The binder in this study covered a surface built from helices, neighbouring strands and the loops between them. The target was a PadR family transcriptional regulator from Rummeliibacillus, possibly a single domain of it, and the binder was a 120-residue nanobody (VHH). All structures and binding outcomes described here came from computation, not measurement.

Target sequence: MSKHLNRKQSRHLPAFILLFLRKQKLYGSQILEIFQTIKPKSMQVDGGGIYRVLRELEEEGFVSSEWITEGEGRPKRIYEINESGLQELDKWYEDILGRKQMLDYFIEKYEEGQKGDGNE

Starting binder: EVQLVESGGGLVQPGGSLRLSCAASGFTSSNIVYAWFRQAPGKEREFVAESLSPDNISYGASVVGRFTMSRDDSKNTVYLQMNSLRAEDTAVYYCAAMDIDEDKGGFAYWGQGTLVTVSS

Modelled complex:
């Protein structure tokens, strides 16, 4: 079973969505576009994942949404982070910082086995 | 090809009830969000109800407590039970769908609508 080979695409998705919404209100399609610009090539992010996380964040009270039905376009939801969401983002930042320290350790140990030895 | 076909509209007196149906076909995914929207003459489309899954349904403020949305995925059919109808519920009711595995920017699939007239 390769479940862990696919787990990386979604673990920090809520944190990034909250981070993007801190700056401005966004549609789900705009959030997806931002991800496609910044993601590692091996990472998979699709609209279904974005939509599901946005609905979960709203249910938990971290974002709010409204329908945009004016004009000629398809009805879309626009999302906005609220005060609880900003506090949740701070918690995600602390968690991500700790995880980064673990990843930095891994990379350091891997690189010690590459060329740092210098033996001839 | 995706198709949505509404039925069940008609003339009903205030305080009455009506059940709308929407037959869906042509989806290649099982990850479909269904919604009902309505449009009264001279007004913008209004969100009525949305079903992310059979157990995850939300309603517009003007209909909560009076309307009940349901879906039967085995029949690819969506329902809207409308109770305690009022004159202001008079509108064309649209079934709409979004395949959240497709990136089409919102509700891309629409039926032709069914007219509900609430009049004494």
């Amino acid at each position: 079973m390769s479940k862990h080979l696919n787990r990386k695409q979604s673990r920090h998705l809520p944190a990034f969505i909250l981070l993007f919404l801190r700056k401005q209100k966004l549609y789900g399609s705009q959030i997806l576009e931002i991800f496609q610009t910044i993601k590692p090539k091996s990472m998979q992010v699709d609209g279904g994942g974005i939509y599901r996380v946005l609905r979960e964040l709203e249910e938990e009270g971290f974002v709010s949404s409204e329908w945009i039905t004016e004009g000629e376009g398809r009805p879309k939801r626009i999302y906005e982070i609220n005060e609880s969401g900003l506090q949740e983002l701070d918690k995600w930042y602390e968690d991500i910082l700790g995880r980064k320290q673990m990843l930095d350790y891994f990379i350091e140990k891997y690189e010690e086995g590459q060329k740092g030895d210098g033996n001839e | 090809e995706v198709q949505l076909v509404e039925s069940g509209g008609g003339l009903v007196q205030p305080g009455g009830s009506l059940r709308l149906s929407c037959a869906a076909s042509g989806f290649t995914s099982s990850n479909i969000v269904y919604a009902w929207f309505r449009q009264a003459p001279g007004k913008e489309r209004e969100f009525v109800a949305e079903s992310l899954s059979p157990d995850n349904i939300s309603y517009g403020a003007s209909v909560v407590g009076r309307f009940t949305m349901s879906r039967d995925d085995s029949k690819n059919t969506v329902y809207l039970q409308m109770n305690s109808l009022r004159a202001e519920d008079t509108a064309v009711y649209y079934c709409a769908a979004m395949d959240i595995d497709e990136d089409k920017g919102g509700f891309a699939y629409w039926g032709q609508g069914t007219l509900v007239t609430v009049s004494s």

Residues are numbered sequentially along each chain, not by an antibody scheme. On the target, the helices contributed G28, S29, L32, G47, G48, Y51, R52 and R55; the strands W67, K76 and R77; and the loops V45, D46, T69, E70, R74 and P75. Each step changed the incumbent, the best binder so far, and was compared with it.

## Step 1: F107W

F107W enlarged an aromatic side chain in CDR3. The starting binder could not be placed reliably on the target, so F107 had no known partners. With this change, the binder was predicted to bind worse. Its placement stayed uncertain, leaving no contacts to explain the loss.

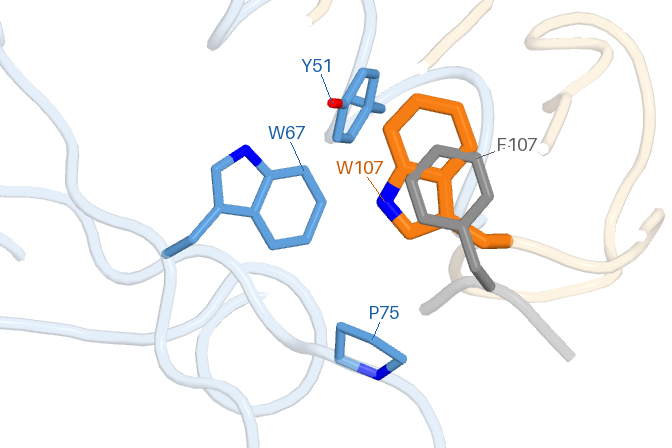
F107W beside target Y51, W67 and P75, with the old side chain gray, the new one orange and target residues blue, as in all close-ups. Only one of the repeated predictions is pictured each time, with dashes for its possible hydrogen bonds; the text goes by what most predictions agree on, which may be fewer bonds.

## Step 2: L52F+M98S+D103P

L52F in CDR2 came with M98S and D103P in CDR3, all at positions without established contacts. The binder bearing them underperformed the incumbent in the prediction. No dependable pose emerged, and the added ring, shortened side chain and stiffened backbone could not be judged separately.

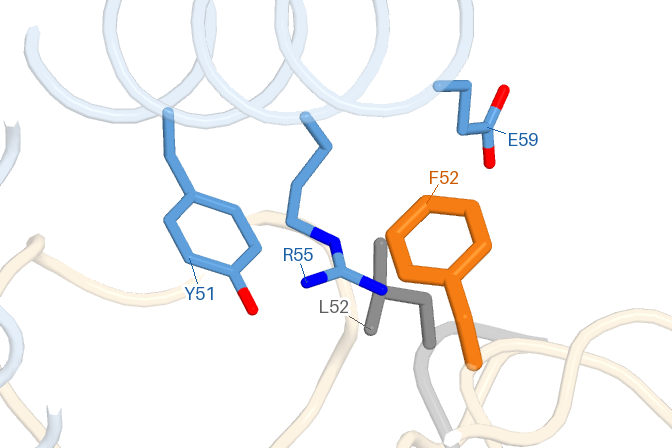
L52F with target Y51, R55 and E59.

## Step 3: L52I

L52I moved a side-chain branch nearer the backbone at a CDR2 position whose partners were unknown. Predicted binding stayed about level. The pose remained unresolved, and the starting design stayed the incumbent.

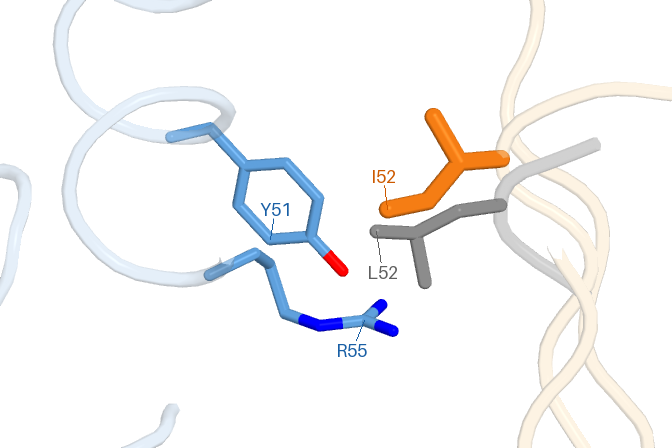
L52I with target Y51 and R55.

## Step 4: I100N

I100N put a polar amide in place of a hydrophobic CDR3 residue with no assigned contacts. Here the change lowered predicted binding. The position may have favored a nonpolar side chain, though there was no trustworthy pose to confirm this.

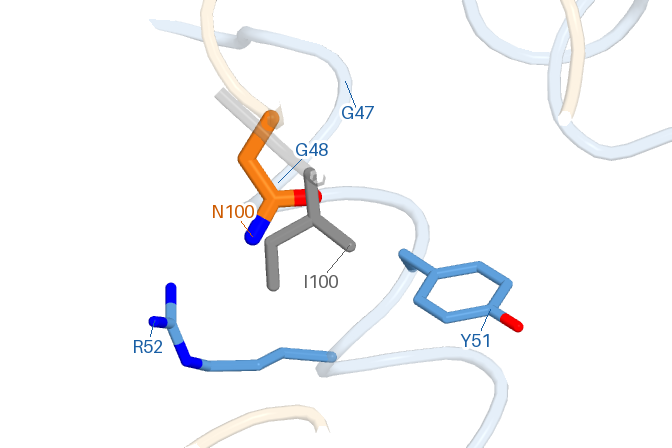
I100N with target G47, G48, Y51 and R52.

## Step 5: N31H

N31H exchanged an amide for an imidazole in CDR1, again without known partners. The variant was predicted to bind less tightly than the incumbent. Its position on the target was still in doubt, so the cause was unclear.

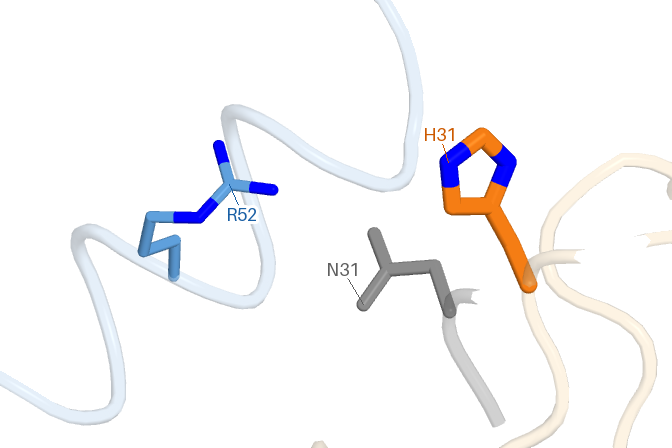
N31H with target R52.

## Step 6: I100M

I100M replaced the branched CDR3 isoleucine, whose contacts were undefined, with an unbranched, flexible side chain. Introduced into the binder, it improved predicted affinity. A credible pose appeared, with M100 lying against target G48, Y51 and R52. Glycine leaves a helix backbone exposed, and methionine probably bent to fit that shallow patch beside the tyrosine. This variant became the incumbent.

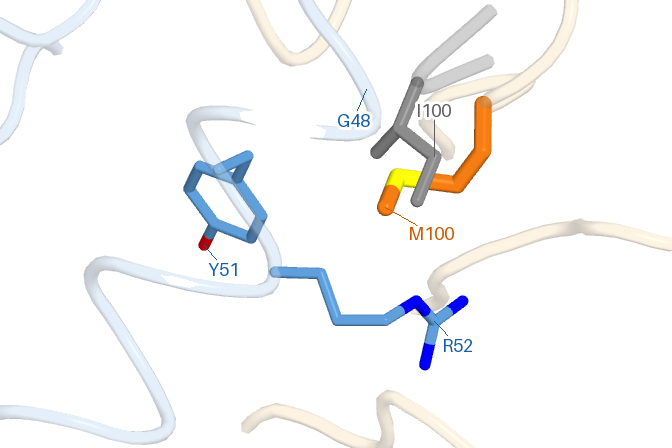
I100M with target G48, Y51 and R52.

## Step 7: N56L

N56L made a CDR2 residue hydrophobic where it had only grazed target E59. With this change, the binder was expected to bind about equally well. L56 rested against E59, binder L52 met target Y51, and hydrogen bonds formed from binder S58 to target R55 and from binder R45 to the target G73 backbone. These added contacts brought no clear benefit, and N56 stayed.

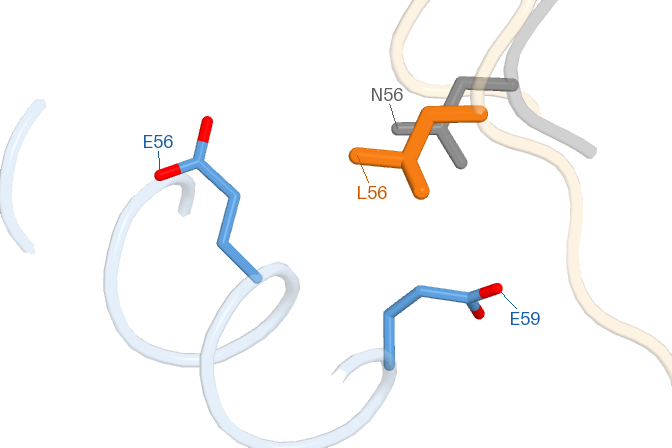
N56L with target E56 and E59.

## Step 8: N31D+V33M+D101N

N31D and V33M in CDR1 came with D101N in CDR3. N31 had hydrogen-bonded to target R52, V33 had brushed target Y51, and D101 had lacked a steady partner. The binder bearing these changes outperformed the incumbent in the prediction and replaced it.

The pose shifted. M33 packed against Y51, N101 hydrogen-bonded to the target G47 backbone, and D31 sat near the like charge of target D46. Binder L52 gained contact with target Y51 and R52, and binder N56 bonded to target R55. Binder E50 lost its hold on Y51, as did binder M100 on R52. The new packing and bonds plausibly outweighed the losses and repulsion, but no single change could take the credit.

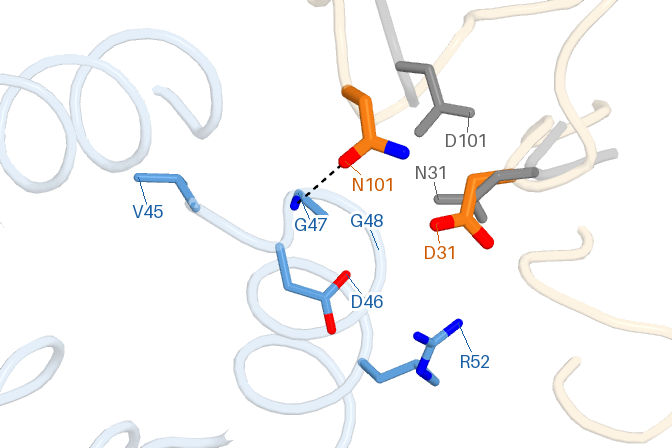
N31D and D101N with target V45, D46, G47, G48 and R52, the old binder laid onto the new pose.

## Step 9: M100I

M100I restored isoleucine where methionine had covered target G48 and Y51. Predicted binding dropped. I100 kept Y51 but met target G47 instead of G48, and the binder's N56 backbone gained a hydrogen bond to target R55. Methionine had now beaten isoleucine in two settings, which suggested that shape mattered as well as hydrophobicity.

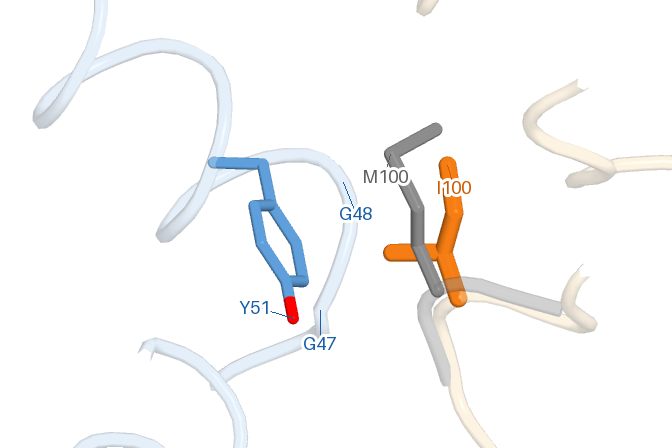
M100I with target G47, G48 and Y51.

## Step 10: N101S

N101S shortened the CDR3 residue that hydrogen-bonded to the target G47 backbone. Here the change lowered computed binding. S101 found no lasting partner, probably because its hydroxyl could not reach as far as the amide.

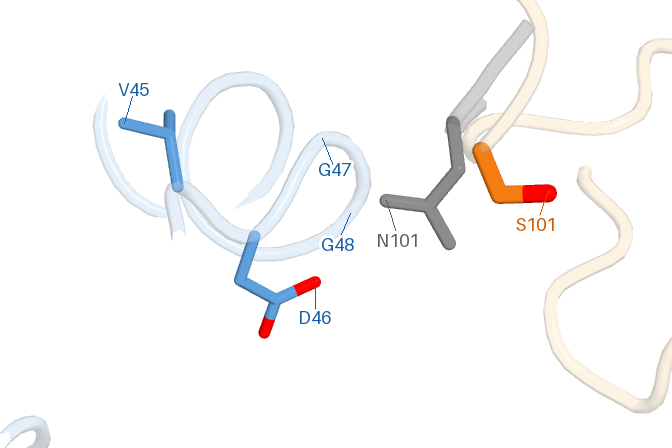
N101S with target V45, D46, G47 and G48.

## Step 11: S58T

S58T added a methyl group to a CDR2 serine that lay against target R55 and hydrogen-bonded to it. The complex was predicted to be about as tight as the incumbent's. T58 kept the bond but not the packing, and binder E50 met target W67. The shared hydroxyl likely made the residues interchangeable, and serine was retained.

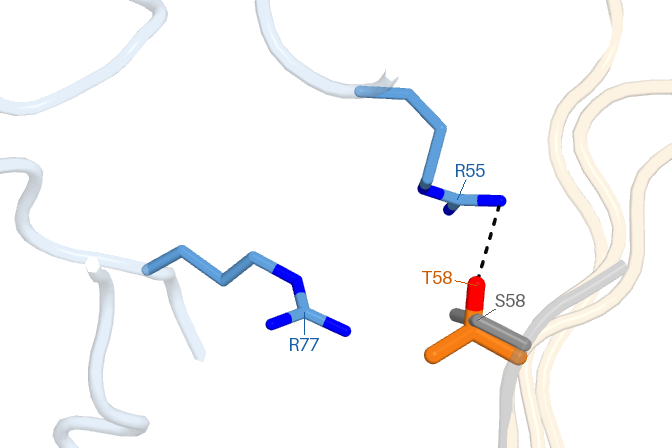
S58T with target R55 and R77.

## Step 12: N56T

N56T altered another CDR2 residue that both leaned on target R55 and hydrogen-bonded to it. Predicted affinity was roughly conserved. T56 kept only the packing, so the bond seemed dispensable, in keeping with the earlier tolerance of leucine. The incumbent stood.

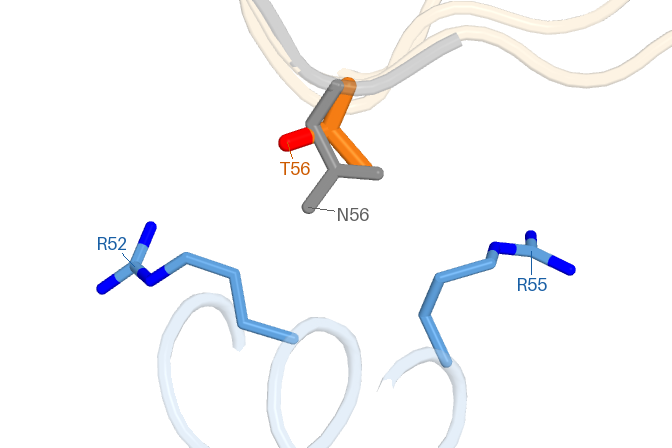
N56T with target R52 and R55.

## Step 13: K104H

K104H placed a ring at a CDR3 position in only glancing contact with target R74. With this change, the binder was predicted to bind far worse. H104 remained just as peripheral, but binder N101 lost its bond to target G47, and binder D103 lost its packing against target S29 and its bond to target Y51. The substitution probably disturbed the loop that positioned these neighbours.

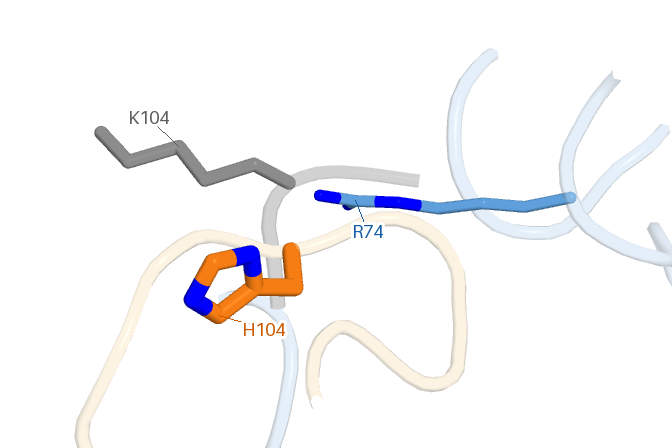
K104H with target R74, the old binder laid onto the new pose.

## Step 14: S58N+M100P+A108P

S58N in CDR2 accompanied two CDR3 prolines, M100P and A108P. S58 had bonded to and lain against target R55, M100 had covered target G48 and Y51, and A108 had rested on target R74. The binder bearing them fell far below the incumbent in predicted binding. It could no longer be placed with confidence. Proline restricts the backbone and may have distorted CDR3, although the changes were not separated.

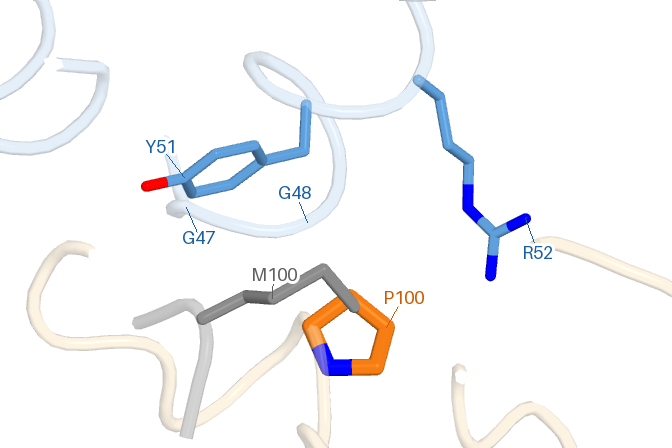
M100P with target G47, G48, Y51 and R52.

## Step 15: F107I

F107I substituted a smaller aliphatic side chain for the CDR3 ring that packed against target W67, at a position also joined to target P75 by a backbone-to-backbone hydrogen bond. Predicted binding rose. I107 kept both interactions, while binder M33 lost contact with target Y51. The contacts did not explain the gain, though the earlier loss with tryptophan was consistent with a preference for less bulk. I107 was carried forward.

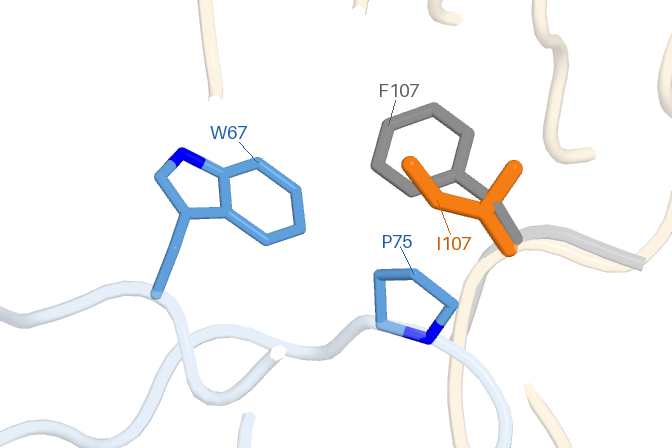
F107I with target W67 and P75.

## Step 16: S58N+N101D+K104I

S58N in CDR2 joined N101D and K104I in CDR3. S58 had hydrogen-bonded to target R55 and N101 to the target G47 backbone, while K104 had skimmed target S29 and R74. Here the changes sharply lowered predicted binding.

N58 merely rested on R55, and D101 lost the G47 bond and lay near target D46. I104 packed against target S29, L32, G47 and Y51. Binder D103 traded its bond to the S29 backbone for a salt bridge with R74, and binder M98 left Y51. Lost hydrogen bonds and repulsion between the aspartates may have outweighed the new packing.

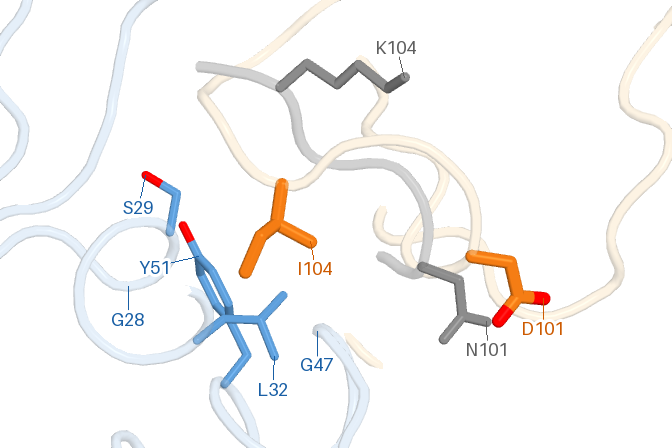
K104I and N101D with target G28, S29, L32, G47 and Y51, the old binder laid onto the new pose.

## Step 17: D31E+N101T+G105H

D31E in CDR1 came with N101T and G105H in CDR3. D31, though close to target D46, had formed a salt bridge with target R52 and a hydrogen bond to the target G48 backbone. N101 had bonded to target G47, and G105 had lightly touched target S29, R74 and K76. The complex was predicted to be far less tight than the incumbent's.

E31 kept only the salt bridge, and T101 had no stable partner. H105 packed against and bonded to S29, which binder D103 released. Losing hydrogen bonds to the target backbone was a plausible shared cause.

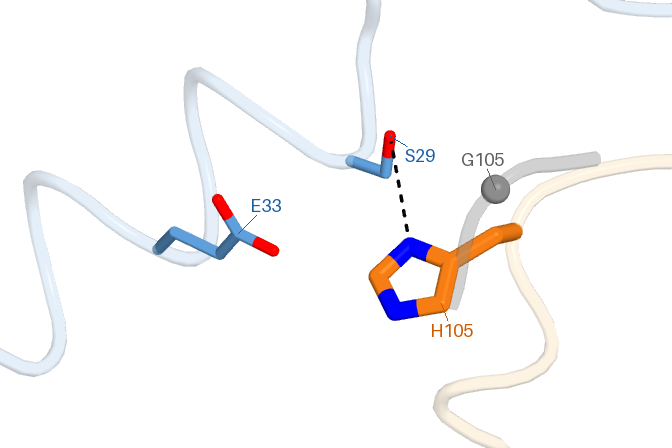
G105H with target S29 and E33.

## Step 18: S58L+D103E+A108L

S58L in CDR2 was combined with D103E and A108L in CDR3. S58 had bonded to target R55, and A108 had just reached target R74. D103 had nestled against target S29 and Y51, hydrogen-bonding to the backbone of the former and to the tyrosine. Together, the changes severely compromised predicted affinity.

L58 lay against R55 without bonding, L108 packed against target W67 and P75, and E103 held no steady contact. Glutamate preserved the charge but was probably too long for the aspartate's niche, though its share of the loss was not isolated.

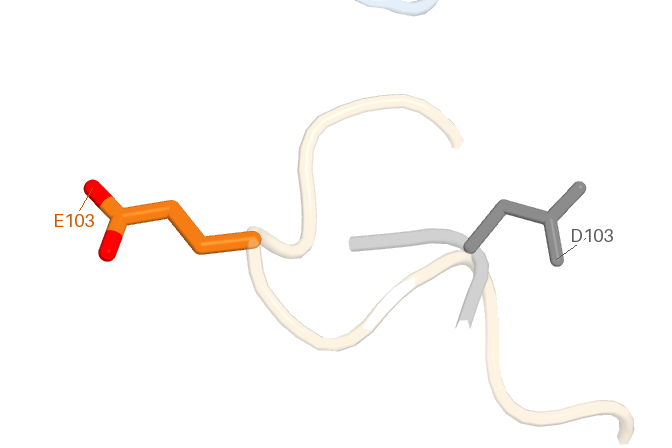
D103E, the old binder laid onto the new pose, with no target residue near enough to be drawn.

## Step 19: E50Q+L52I+D103Y

E50Q and L52I in CDR2 came with D103Y in CDR3. Binder E50 had formed salt bridges with target R55 and R77, binder L52 had lain along target R52 and R55, and D103 had held target S29 and Y51. With these changes, the binder was predicted to bind far worse. No reliable pose remained. Removing negative charges from opposite an arginine-rich surface was a likely contributor, but blame could not be divided.

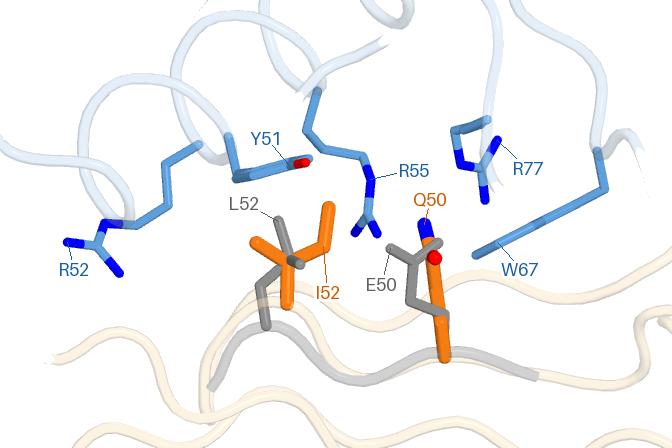
L52I and E50Q with target Y51, R52, R55, W67 and R77, the variant laid onto the earlier design's pose.

## What the target favored

The best design was the incumbent from step 15, carrying N31D+V33M+I100M+D101N+F107I. It was predicted to bind far better than the start, with a confidently modelled interface.

Final binder: EVQLVESGGGLVQPGGSLRLSCAASGFTSSDIMYAWFRQAPGKEREFVAESLSPDNISYGASVVGRFTMSRDDSKNTVYLQMNSLRAEDTAVYYCAAMDMNEDKGGIAYWGQGTLVTVSS

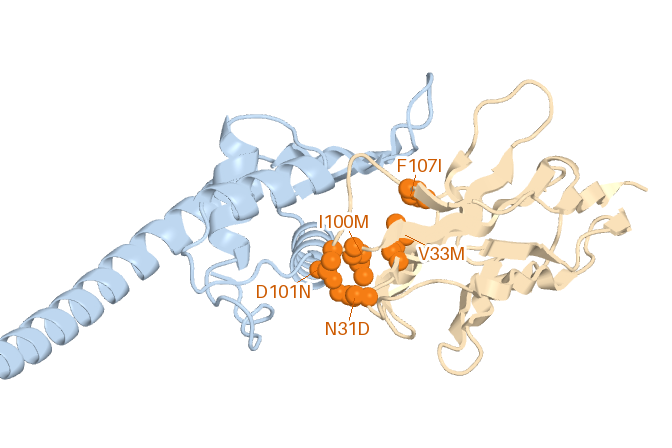
The final complex, target pale blue and binder pale orange, with side chains that differ from the start as orange spheres.

Around target G47, G48 and Y51, the predictions favored a flexible hydrophobic methionine at binder position 100 and an asparagine at 101 that reached the target backbone. Binder M98 added packing against Y51, and the short carboxylate of binder D103 engaged target S29 and Y51.

The target's arginines were met by binder acids, D31 at R52 and E50 at R55 and R77, with binder L52 lying alongside. Support for D31, E50 and D103 came from contacts and combined changes only. Binder position 58 accepted either small hydroxyl residue, and 56 was permissive.

At target W67 and P75, the predictions preferred isoleucine to an aromatic ring at binder position 107. Binder framework residues F37, F47 and W110 completed that patch, while binder E44 and R45 met target E70 and T69; none was varied.

The predictions disfavored branching or an amide at binder position 100, serine at 101 and histidine at 104. They also weighed against combinations that put prolines in CDR3, replaced D103 or N101, or gained hydrophobic contact at the expense of established hydrogen bonds.